A lysine at the start of a β-strand, with acidic and hydrophobic residues nearby, marks this site on LiaF, a cell wall-active antibiotics response protein from Enterococcus cecorum. The binder is an antibody Fv. All structures and binding effects described here are computed predictions, not laboratory measurements.

Target sequence: MAKKNIIMVQTKEPSEEKEFISKKSYIGTQMIGNEVFEFDDINLTIFVGDSIIDLGNTILPKGKNVIVLRKGFGRTRILVPHGIQIDILHEAFRGEFHFQQYHYSLNAEEVKIHDMKYAESERKIKIISNVIMGDLEVIRV

Starting design: VH: EVQLVESGGGLVQPGGSLRLSCAASGFTISNYYMHWVRQAPGKGLEWVAYIRPSGGSTYYADSVKGRFTISADTSKNTAYLQMNSLRAEDTAVYYCARLPFFDFNSDQPYWGQGTLVTVSS VL: DIQMTQSPSSLSASVGDRVTITCRASQSIYYFLAWYQQKPGKAPKLLIYSASNLQSGVPSRFSGSRSGTDFTLTISSLQPEDFATYYCQQYGSLRPTFGQGTKVEIK

Predicted structure:
Amino acid sequence: MAKKNIIMVQTKEPSEEKEFISKKSYIGTQMIGNEVFEFDDINLTIFVGDSIIDLGNTILPKGKNVIVLRKGFGRTRILVPHGIQIDILHEAFRGEFHFQQYHYSLNAEEVKIHDMKYAESERKIKIISNVIMGDLEVIRV
Amino acid sequence: EVQLVESGGGLVQPGGSLRLSCAASGFTISNYYMHWVRQAPGKGLEWVAYIRPSGGSTYYADSVKGRFTISADTSKNTAYLQMNSLRAEDTAVYYCARLPFFDFNSDQPYWGQGTLVTVSS
Amino acid sequence: DIQMTQSPSSLSASVGDRVTITCRASQSIYYFLAWYQQKPGKAPKLLIYSASNLQSGVPSRFSGSRSGTDFTLTISSLQPEDFATYYCQQYGSLRPTFGQGTKVEIK
């Protein structure tokens, strides 16, 4: 597949006011973390397209970290460093969900995954995803 | 016991400035999303700003962006709202609050009692 | 931003009446919705969190429910202390928003 419409989500600029990482609605592949970046909460609202979020190219600050994803159509892959506690809430009208041993084919259903040590962990991430049609894959790396 | 105490409200002319303070006790503010919410007389609640506990990023409602600045001093366990270029429509009771946010820690929300800001000539 | 459309803006009711207040979110917020009660001169008080969970110390006549992006607060038998203004608040996005409020008055 041609990648003519790859849209790199802009991370913070040093001289700007701090903002969460945000991208709204277009066609194309969205990539966060193709290079080293400074983490902030991520908010993606995508009509059509695939998304890759590589948290291996950042250091999650201590405390609460959030990814919010709302997508019409497309696949999403989120790479989470080993040692980070993960909480996932994912809803899809149609699509596959993959995380470790959890593999679900969703039909207007939601999935909740919660690492055992999430509440007490210093470094943790909550992933909140709503997709009409498409897959979500969360990979511990 | 958790408490949030706002101060710094008062009467100010349009174009003026005020700094609000929110002194927190019973918890450490750097572990929570701290918010300011305002309520104009006889009107509903309007979210104004929050500061992110991890990394200290700040977020604002469009109605105040560029004019208001939220900050925190963790050594004093106090949040601040610097309000510049005040307008009559900024007249409100300003609440400091710890609001529910994505079920992090299932934490109880807490609200201060509010401080009144009146912008009038 | 996610808009919360709350209705009605006001209602009159008698003690013992069943009261229903609704909020509709413009986008999915999952179950991340809180209901507050506010009396004049006071800060809001949490009644319901996560759409349907009753806060400790809140009477069981209060309940909340969700159907998709539609949320309902129900008071099964209105009491004299329930005359107040009620607000919903979404926390399923990075920028929280409130409904416009519902004033519940004595008929």

Numbering runs sequentially along each chain. Binder residues are marked heavy or light, and all others belong to the target. Each variant is compared with the baseline, the best design so far.

Problem: Heavy Asp107 in CDR-H3 forms a salt bridge with Lys64, and light Phe32 in CDR-L1 rests on Leu89 and Ile128. Would binding be better or worse after heavy D107I and light F32Y?

Solution: Much worse, the prediction says, with no reliable pose. Isoleucine cannot pair with lysine, and tyrosine brings a hydroxyl to a hydrophobic patch. Either could be responsible.

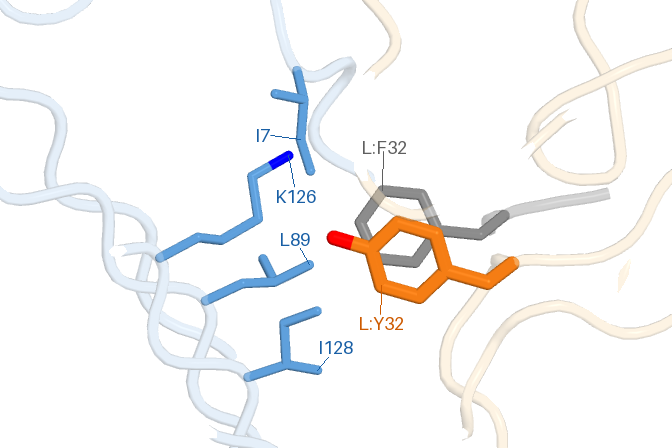
Light F32Y near Leu89, Lys126 and Ile128, with the old side chain gray, the new one orange and target residues blue. Only one of the repeated predictions is pictured each time, with dashes for its possible hydrogen bonds; the text counts only contacts that most of the models share.

Problem: Heavy Arg52 in CDR-H2 forms salt bridges with Asp40 and Asp41 and hydrogen-bonds to Asn65 and the Lys64 backbone. Heavy Tyr59 contacts Glu19, Phe20 and Asp40, heavy Tyr32 grazes Lys64, and light Tyr31 meets Leu89 and Lys112. Does combining heavy Y32F, R52I and Y59I with light Y31K enhance affinity?

Solution: No, predicted affinity is greatly diminished, and the placement is uncertain. Leaving the aspartates without their arginine is a plausible cause, though it is not isolated.

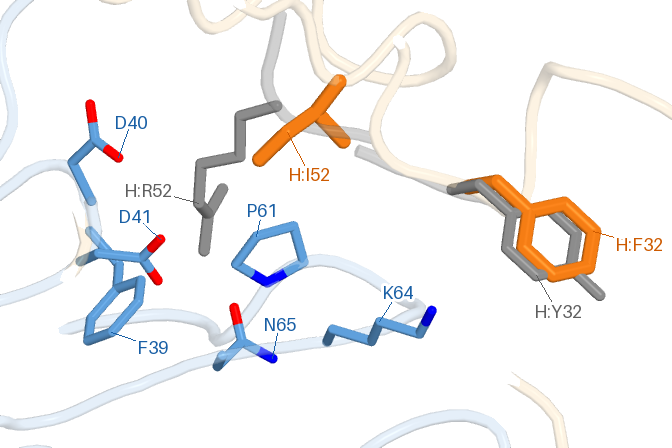
Heavy R52I and Y32F, overlaid on the baseline pose, near Asp40, Asp41, Lys64 and Asn65.

Problem: Heavy Ser57 touches Lys18 and hydrogen-bonds to Asp40, while heavy Phe102 lies across Val66, Val68, Lys126 and Ile128. Would heavy S57L and F102V compromise the binder's hold?

Solution: Yes, the modelled hold is severely compromised, leaving no dependable pose. Valine may be too short to cover these strand residues, and leucine may crowd the space beside Asp40.

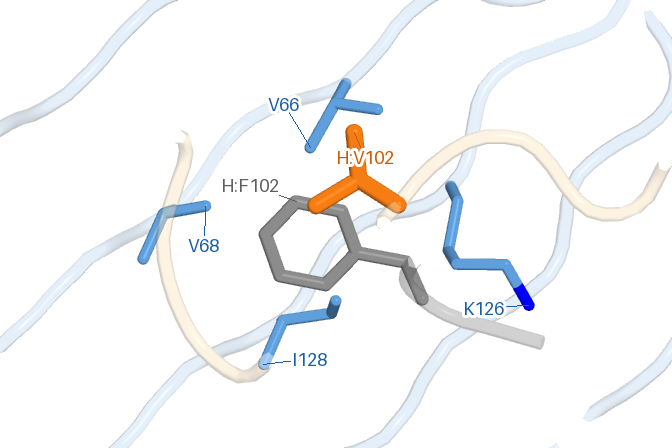
Heavy F102V, overlaid on the baseline pose, with Val66, Val68, Lys126 and Ile128.

Problem: Heavy S57A removes the hydroxyl beside Asp40, and light F32Y adds one to the ring on Leu89 and Ile128. Is the pair a gain or a loss?

Solution: A large predicted loss, without a settled pose. Even these small changes may upset a close fit, but their effects cannot be separated.

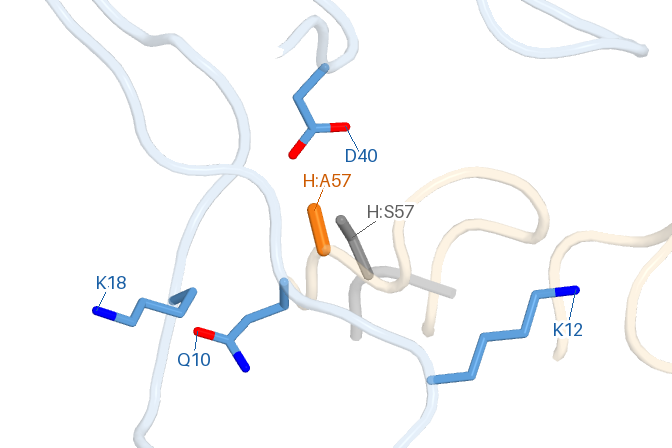
Heavy S57A near Lys18 and Asp40.

Problem: Light Leu94 in CDR-L3 contacts Phe20, Asp41, Asn43, Val66 and Val68, sharing the valines with heavy Phe102. Is a variant with heavy F102L and light L94N worth synthesizing for tighter binding?

Solution: No, it is expected to bind far worse, and its position is unresolved. One side chain shrinks and the other turns polar, probably leaving the valines poorly covered.

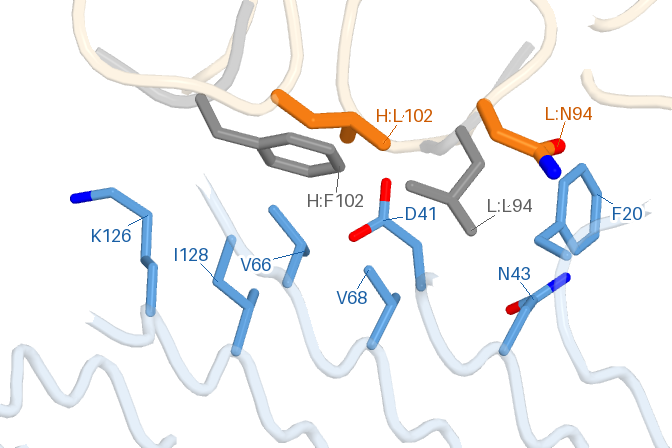
Heavy F102L and light L94N, overlaid on the baseline pose, around Phe20, Val66, Val68 and Ile128.

Problem: Heavy Tyr33 in CDR-H1 hydrogen-bonds to Asp41 and leans on Lys64. Heavy Ser54 meets Pro61 and the Lys62 backbone, heavy Tyr59 reaches Glu19, Phe20 and Asp40, and heavy Asn105 has no lasting contact. Would binding be better or worse after heavy Y33H, S54E, Y59W and N105Q?

Solution: Far worse, apparently, and the model cannot place the binder with confidence. Histidine may fall short of Asp41, while glutamate and tryptophan may be too bulky for their positions.

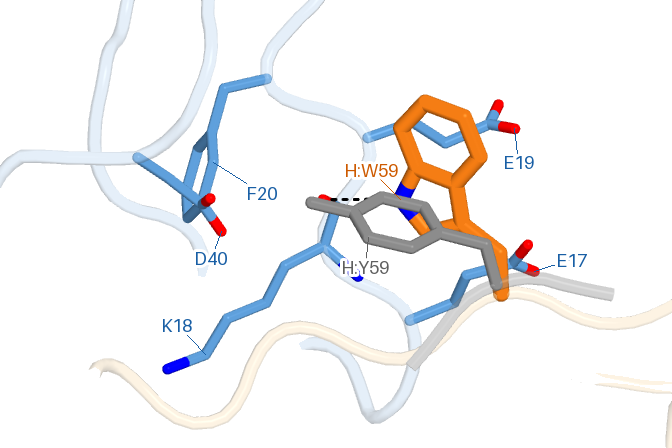
Heavy Y59W near Lys18, Glu19, Phe20 and Asp40.

Problem: Heavy Phe104 lies against Lys64, Val66 and Lys126, and light Leu94 also covers Val66. Do heavy F104I and light L94S enhance affinity?

Solution: No, computed affinity drops sharply and no clear pose emerges. Both replacements remove nonpolar surface, which may expose the same strand from two sides.

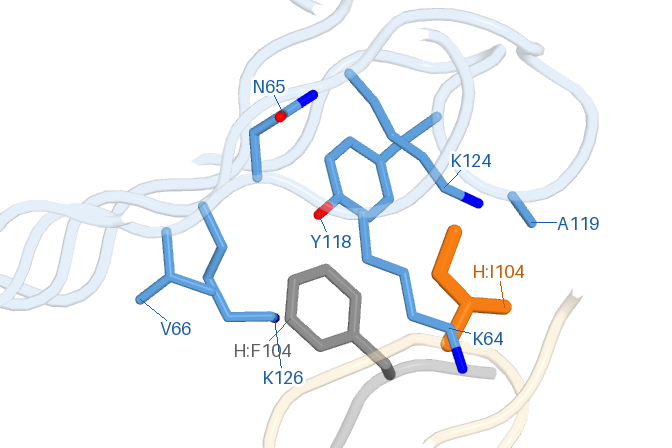
Heavy F104I, overlaid on the baseline pose, near Lys64, Val66 and Lys126.

Problem: Heavy Tyr50 only brushes Phe20, while heavy Ser57 sits by Lys18 and Asp40. Would heavy Y50H and S57I compromise the hold?

Solution: Yes, it is predicted to weaken greatly, with no trustworthy pose. Leucine, alanine and isoleucine at heavy position 57 have all appeared in much poorer variants. Nonpolar side chains may suit this charged corner badly, although none is tested alone.

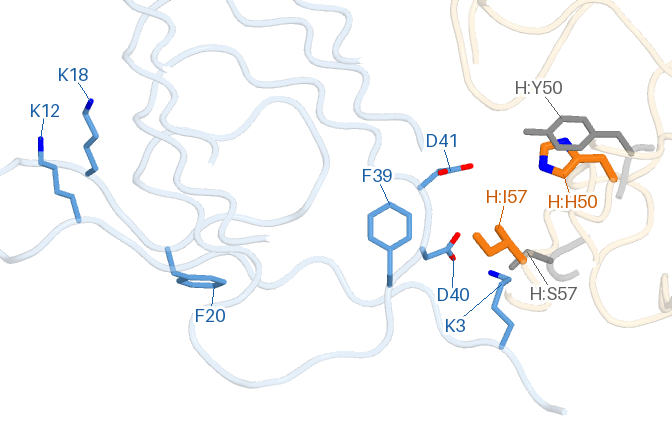
Heavy S57I and Y50H near Lys18, Phe20, Asp40 and Asp41.

Problem: The heavy Gly55 backbone hydrogen-bonds to Lys18. Heavy Phe104 and light Leu94 cover Val66, and light Phe32 covers Leu89 and Ile128. Are heavy G55S and F104W with light F32Y and L94Y a gain or a loss?

Solution: A major loss in the prediction, with no convincing placement. Every side chain grows, so crowding is plausible. Light F32Y recurs in poor variants, but always alongside other suspects.

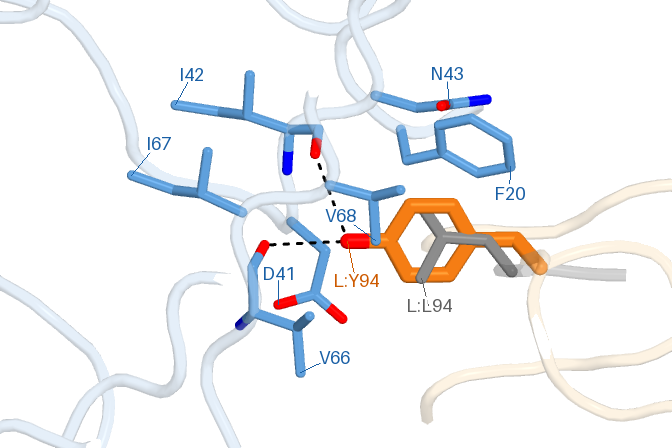
Light L94Y among Phe20, Asp41, Asn43, Val66 and Val68.

Problem: Heavy Phe101 in CDR-H3 has no steady target contact, and light Ser93 in CDR-L3 just reaches Arg70. Is a variant with heavy F101L and light S93D worth synthesizing for tighter binding?

Solution: Yes, it is predicted to bind better, and it becomes the baseline. Light Asp93 forms a salt bridge with Arg70, and the heavy Leu101 backbone hydrogen-bonds to Lys64. Meanwhile, heavy Asn31 loses its backbone bond to Lys64, and heavy Ser54 leaves Pro61. The new charge pair may help, and leucine may let the loop settle differently, but neither earns sole credit.

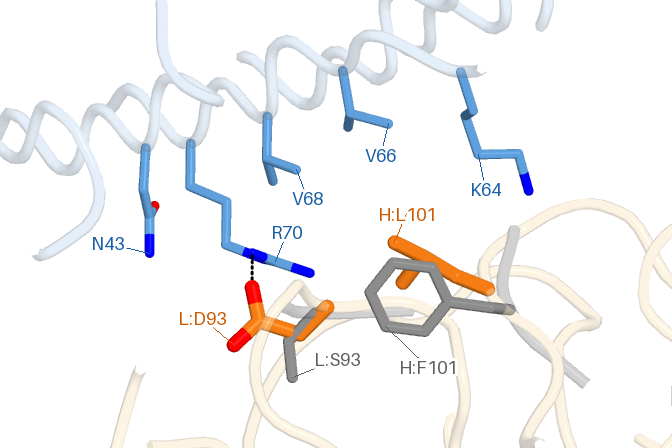
Light S93D and heavy F101L with Lys64, Val66, Val68 and Arg70.

Problem: In this baseline, heavy Ser54 bonds to the Lys62 backbone, heavy Tyr59 rests on Glu19 and Phe20, heavy Phe102 covers the valine patch, and light Asp93 pairs with Arg70. Would binding be better or worse after heavy S54Q, Y59R and F102N with light D93W?

Solution: Much worse, by the model, which finds no firm pose. Tryptophan cannot keep the salt bridge, and asparagine, like valine and leucine before it, probably covers less of the patch than phenylalanine.

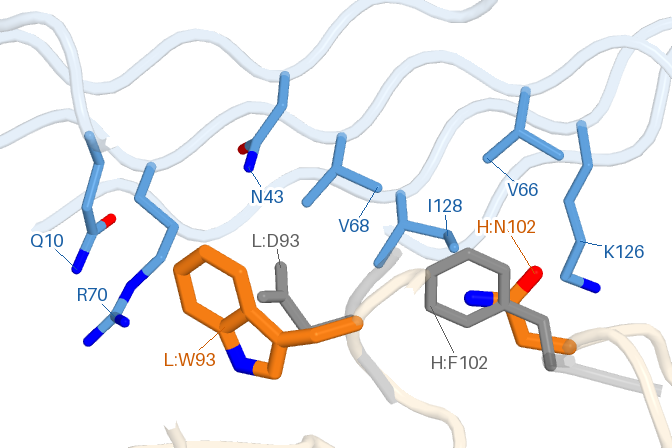
Heavy F102N and light D93W with Val66, Val68, Arg70 and Ile128.

Problem: Heavy Gly56 makes no steady contact, heavy Ser57 hydrogen-bonds to Asp40, and heavy Tyr59 lies on Glu19 and Phe20. Light Tyr31 now only skims Lys112. Do heavy G56S, S57G and Y59H with light Y31Q enhance affinity?

Solution: Yes, predicted affinity is greatly enhanced, and all these replacements enter the baseline. Heavy Ser56 rests on Pro61, while heavy His59 contacts Lys18 and hydrogen-bonds to Asp40, which heavy Gly57 only grazes. Light Gln31 has no persistent contact, and light Ser28 loses its backbone bond to Arg70. Moving the glycine may reshape CDR-H2 so that histidine takes over at Asp40. The serine's bond is thus dispensable in this combination, though no single replacement explains the gain.

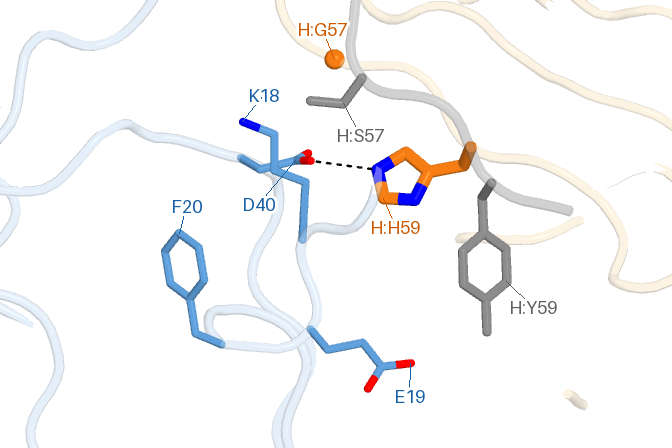
Heavy Y59H and S57G with Lys18, Glu19, Phe20 and Asp40.

Problem: Heavy Arg52 engages Phe39, Asp40, Asp41 and Asn65, and heavy Pro53 lightly touches Lys62, Gly63 and Lys64. The heavy Leu101 backbone bonds to Lys64, and light Asp93 pairs with Arg70. Would heavy R52S, P53S and L101F with light D93S compromise the hold?

Solution: Yes, the expected hold is far weaker and the pose is uncertain. Serines cannot supply the lost salt bridges, and removing proline may loosen CDR-H2. The variant also undoes an earlier favorable pair of replacements.

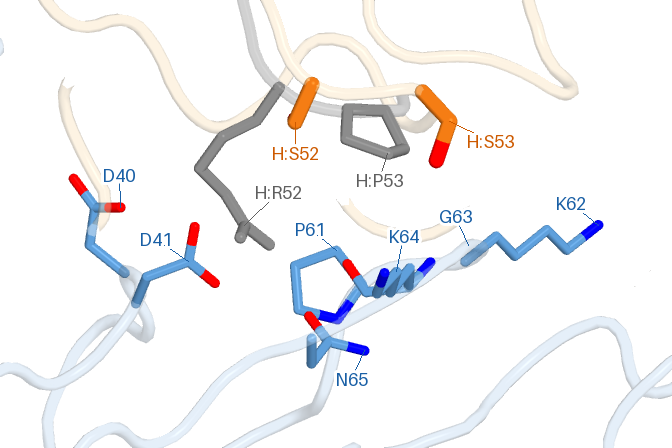
Heavy R52S and P53S, overlaid on the baseline pose, near Asp40, Asp41, Lys62, Lys64 and Asn65.

Problem: Heavy Tyr33 hydrogen-bonds to Asp41 and lies against it and Lys64, to which the heavy Leu101 backbone also bonds. Are heavy Y33F and L101F a gain or a loss?

Solution: A large computed loss, so the baseline stands. Heavy Phe33 keeps Lys64 but loses Asp41, and heavy Phe101 trades the backbone bond for contact with Val66. Heavy Arg52 no longer packs against Phe39 and Asp41, and heavy Ser54 releases Lys62, although light Ser28 regains Arg70. The added hydrophobic contact apparently cannot repay the disturbed polar network.

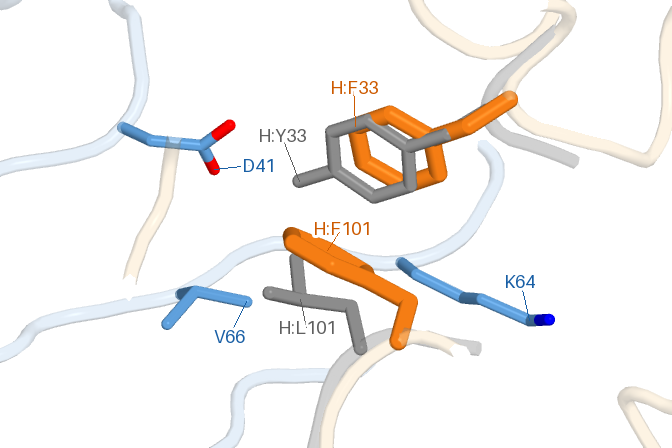
Heavy Y33F and L101F with Asp41, Lys64 and Val66.

The best design carries heavy G56S, S57G, Y59H and F101L with light Y31Q and S93D. It is predicted to bind far better than the start, with a confidently modelled interface.

Final design: VH: EVQLVESGGGLVQPGGSLRLSCAASGFTISNYYMHWVRQAPGKGLEWVAYIRPSGSGTHYADSVKGRFTISADTSKNTAYLQMNSLRAEDTAVYYCARLPLFDFNSDQPYWGQGTLVTVSS VL: DIQMTQSPSSLSASVGDRVTITCRASQSIYQFLAWYQQKPGKAPKLLIYSASNLQSGVPSRFSGSRSGTDFTLTISSLQPEDFATYYCQQYGDLRPTFGQGTKVEIK

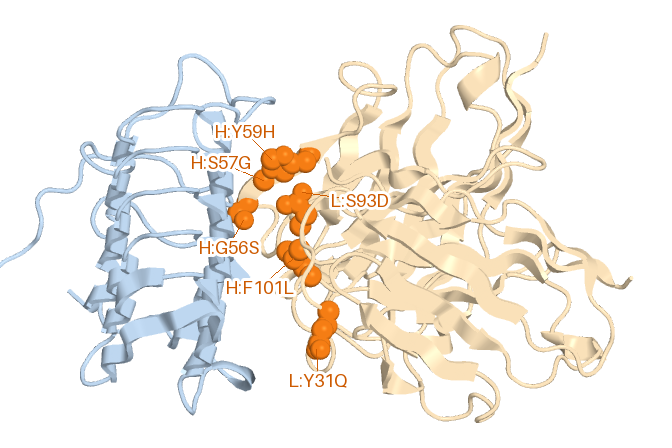
The final complex, with the target pale blue, the binder pale orange and the changed side chains as orange spheres.

The predictions favor a hydrophobic center flanked by matched charges, though grouped replacements leave individual contributions uncertain. At the center, Val66, Val68, Leu89 and Ile128 are best served by phenylalanine at heavy 102 and light 32, leucine at light 94 and tyrosine at light 30.

Asp40 and Asp41 call for a positive charge and hydrogen-bond donors, supplied by heavy Arg52, Tyr33 and His59. Arg70 suits an aspartate at light 93. Lys64 pairs with heavy Asp107 and Asp103, the latter also reaching Lys126 despite the like-charged Asp87 nearby, and it bonds to the backbone of heavy Leu101.

Small residues are favored along heavy positions 54 to 57, beside Pro61, Lys62 and Asp40. The predictions argue against adding bulk at heavy 54 or 57, shrinking heavy Phe102, making light Leu94 polar or larger, and stripping away the partners of the target's charged residues.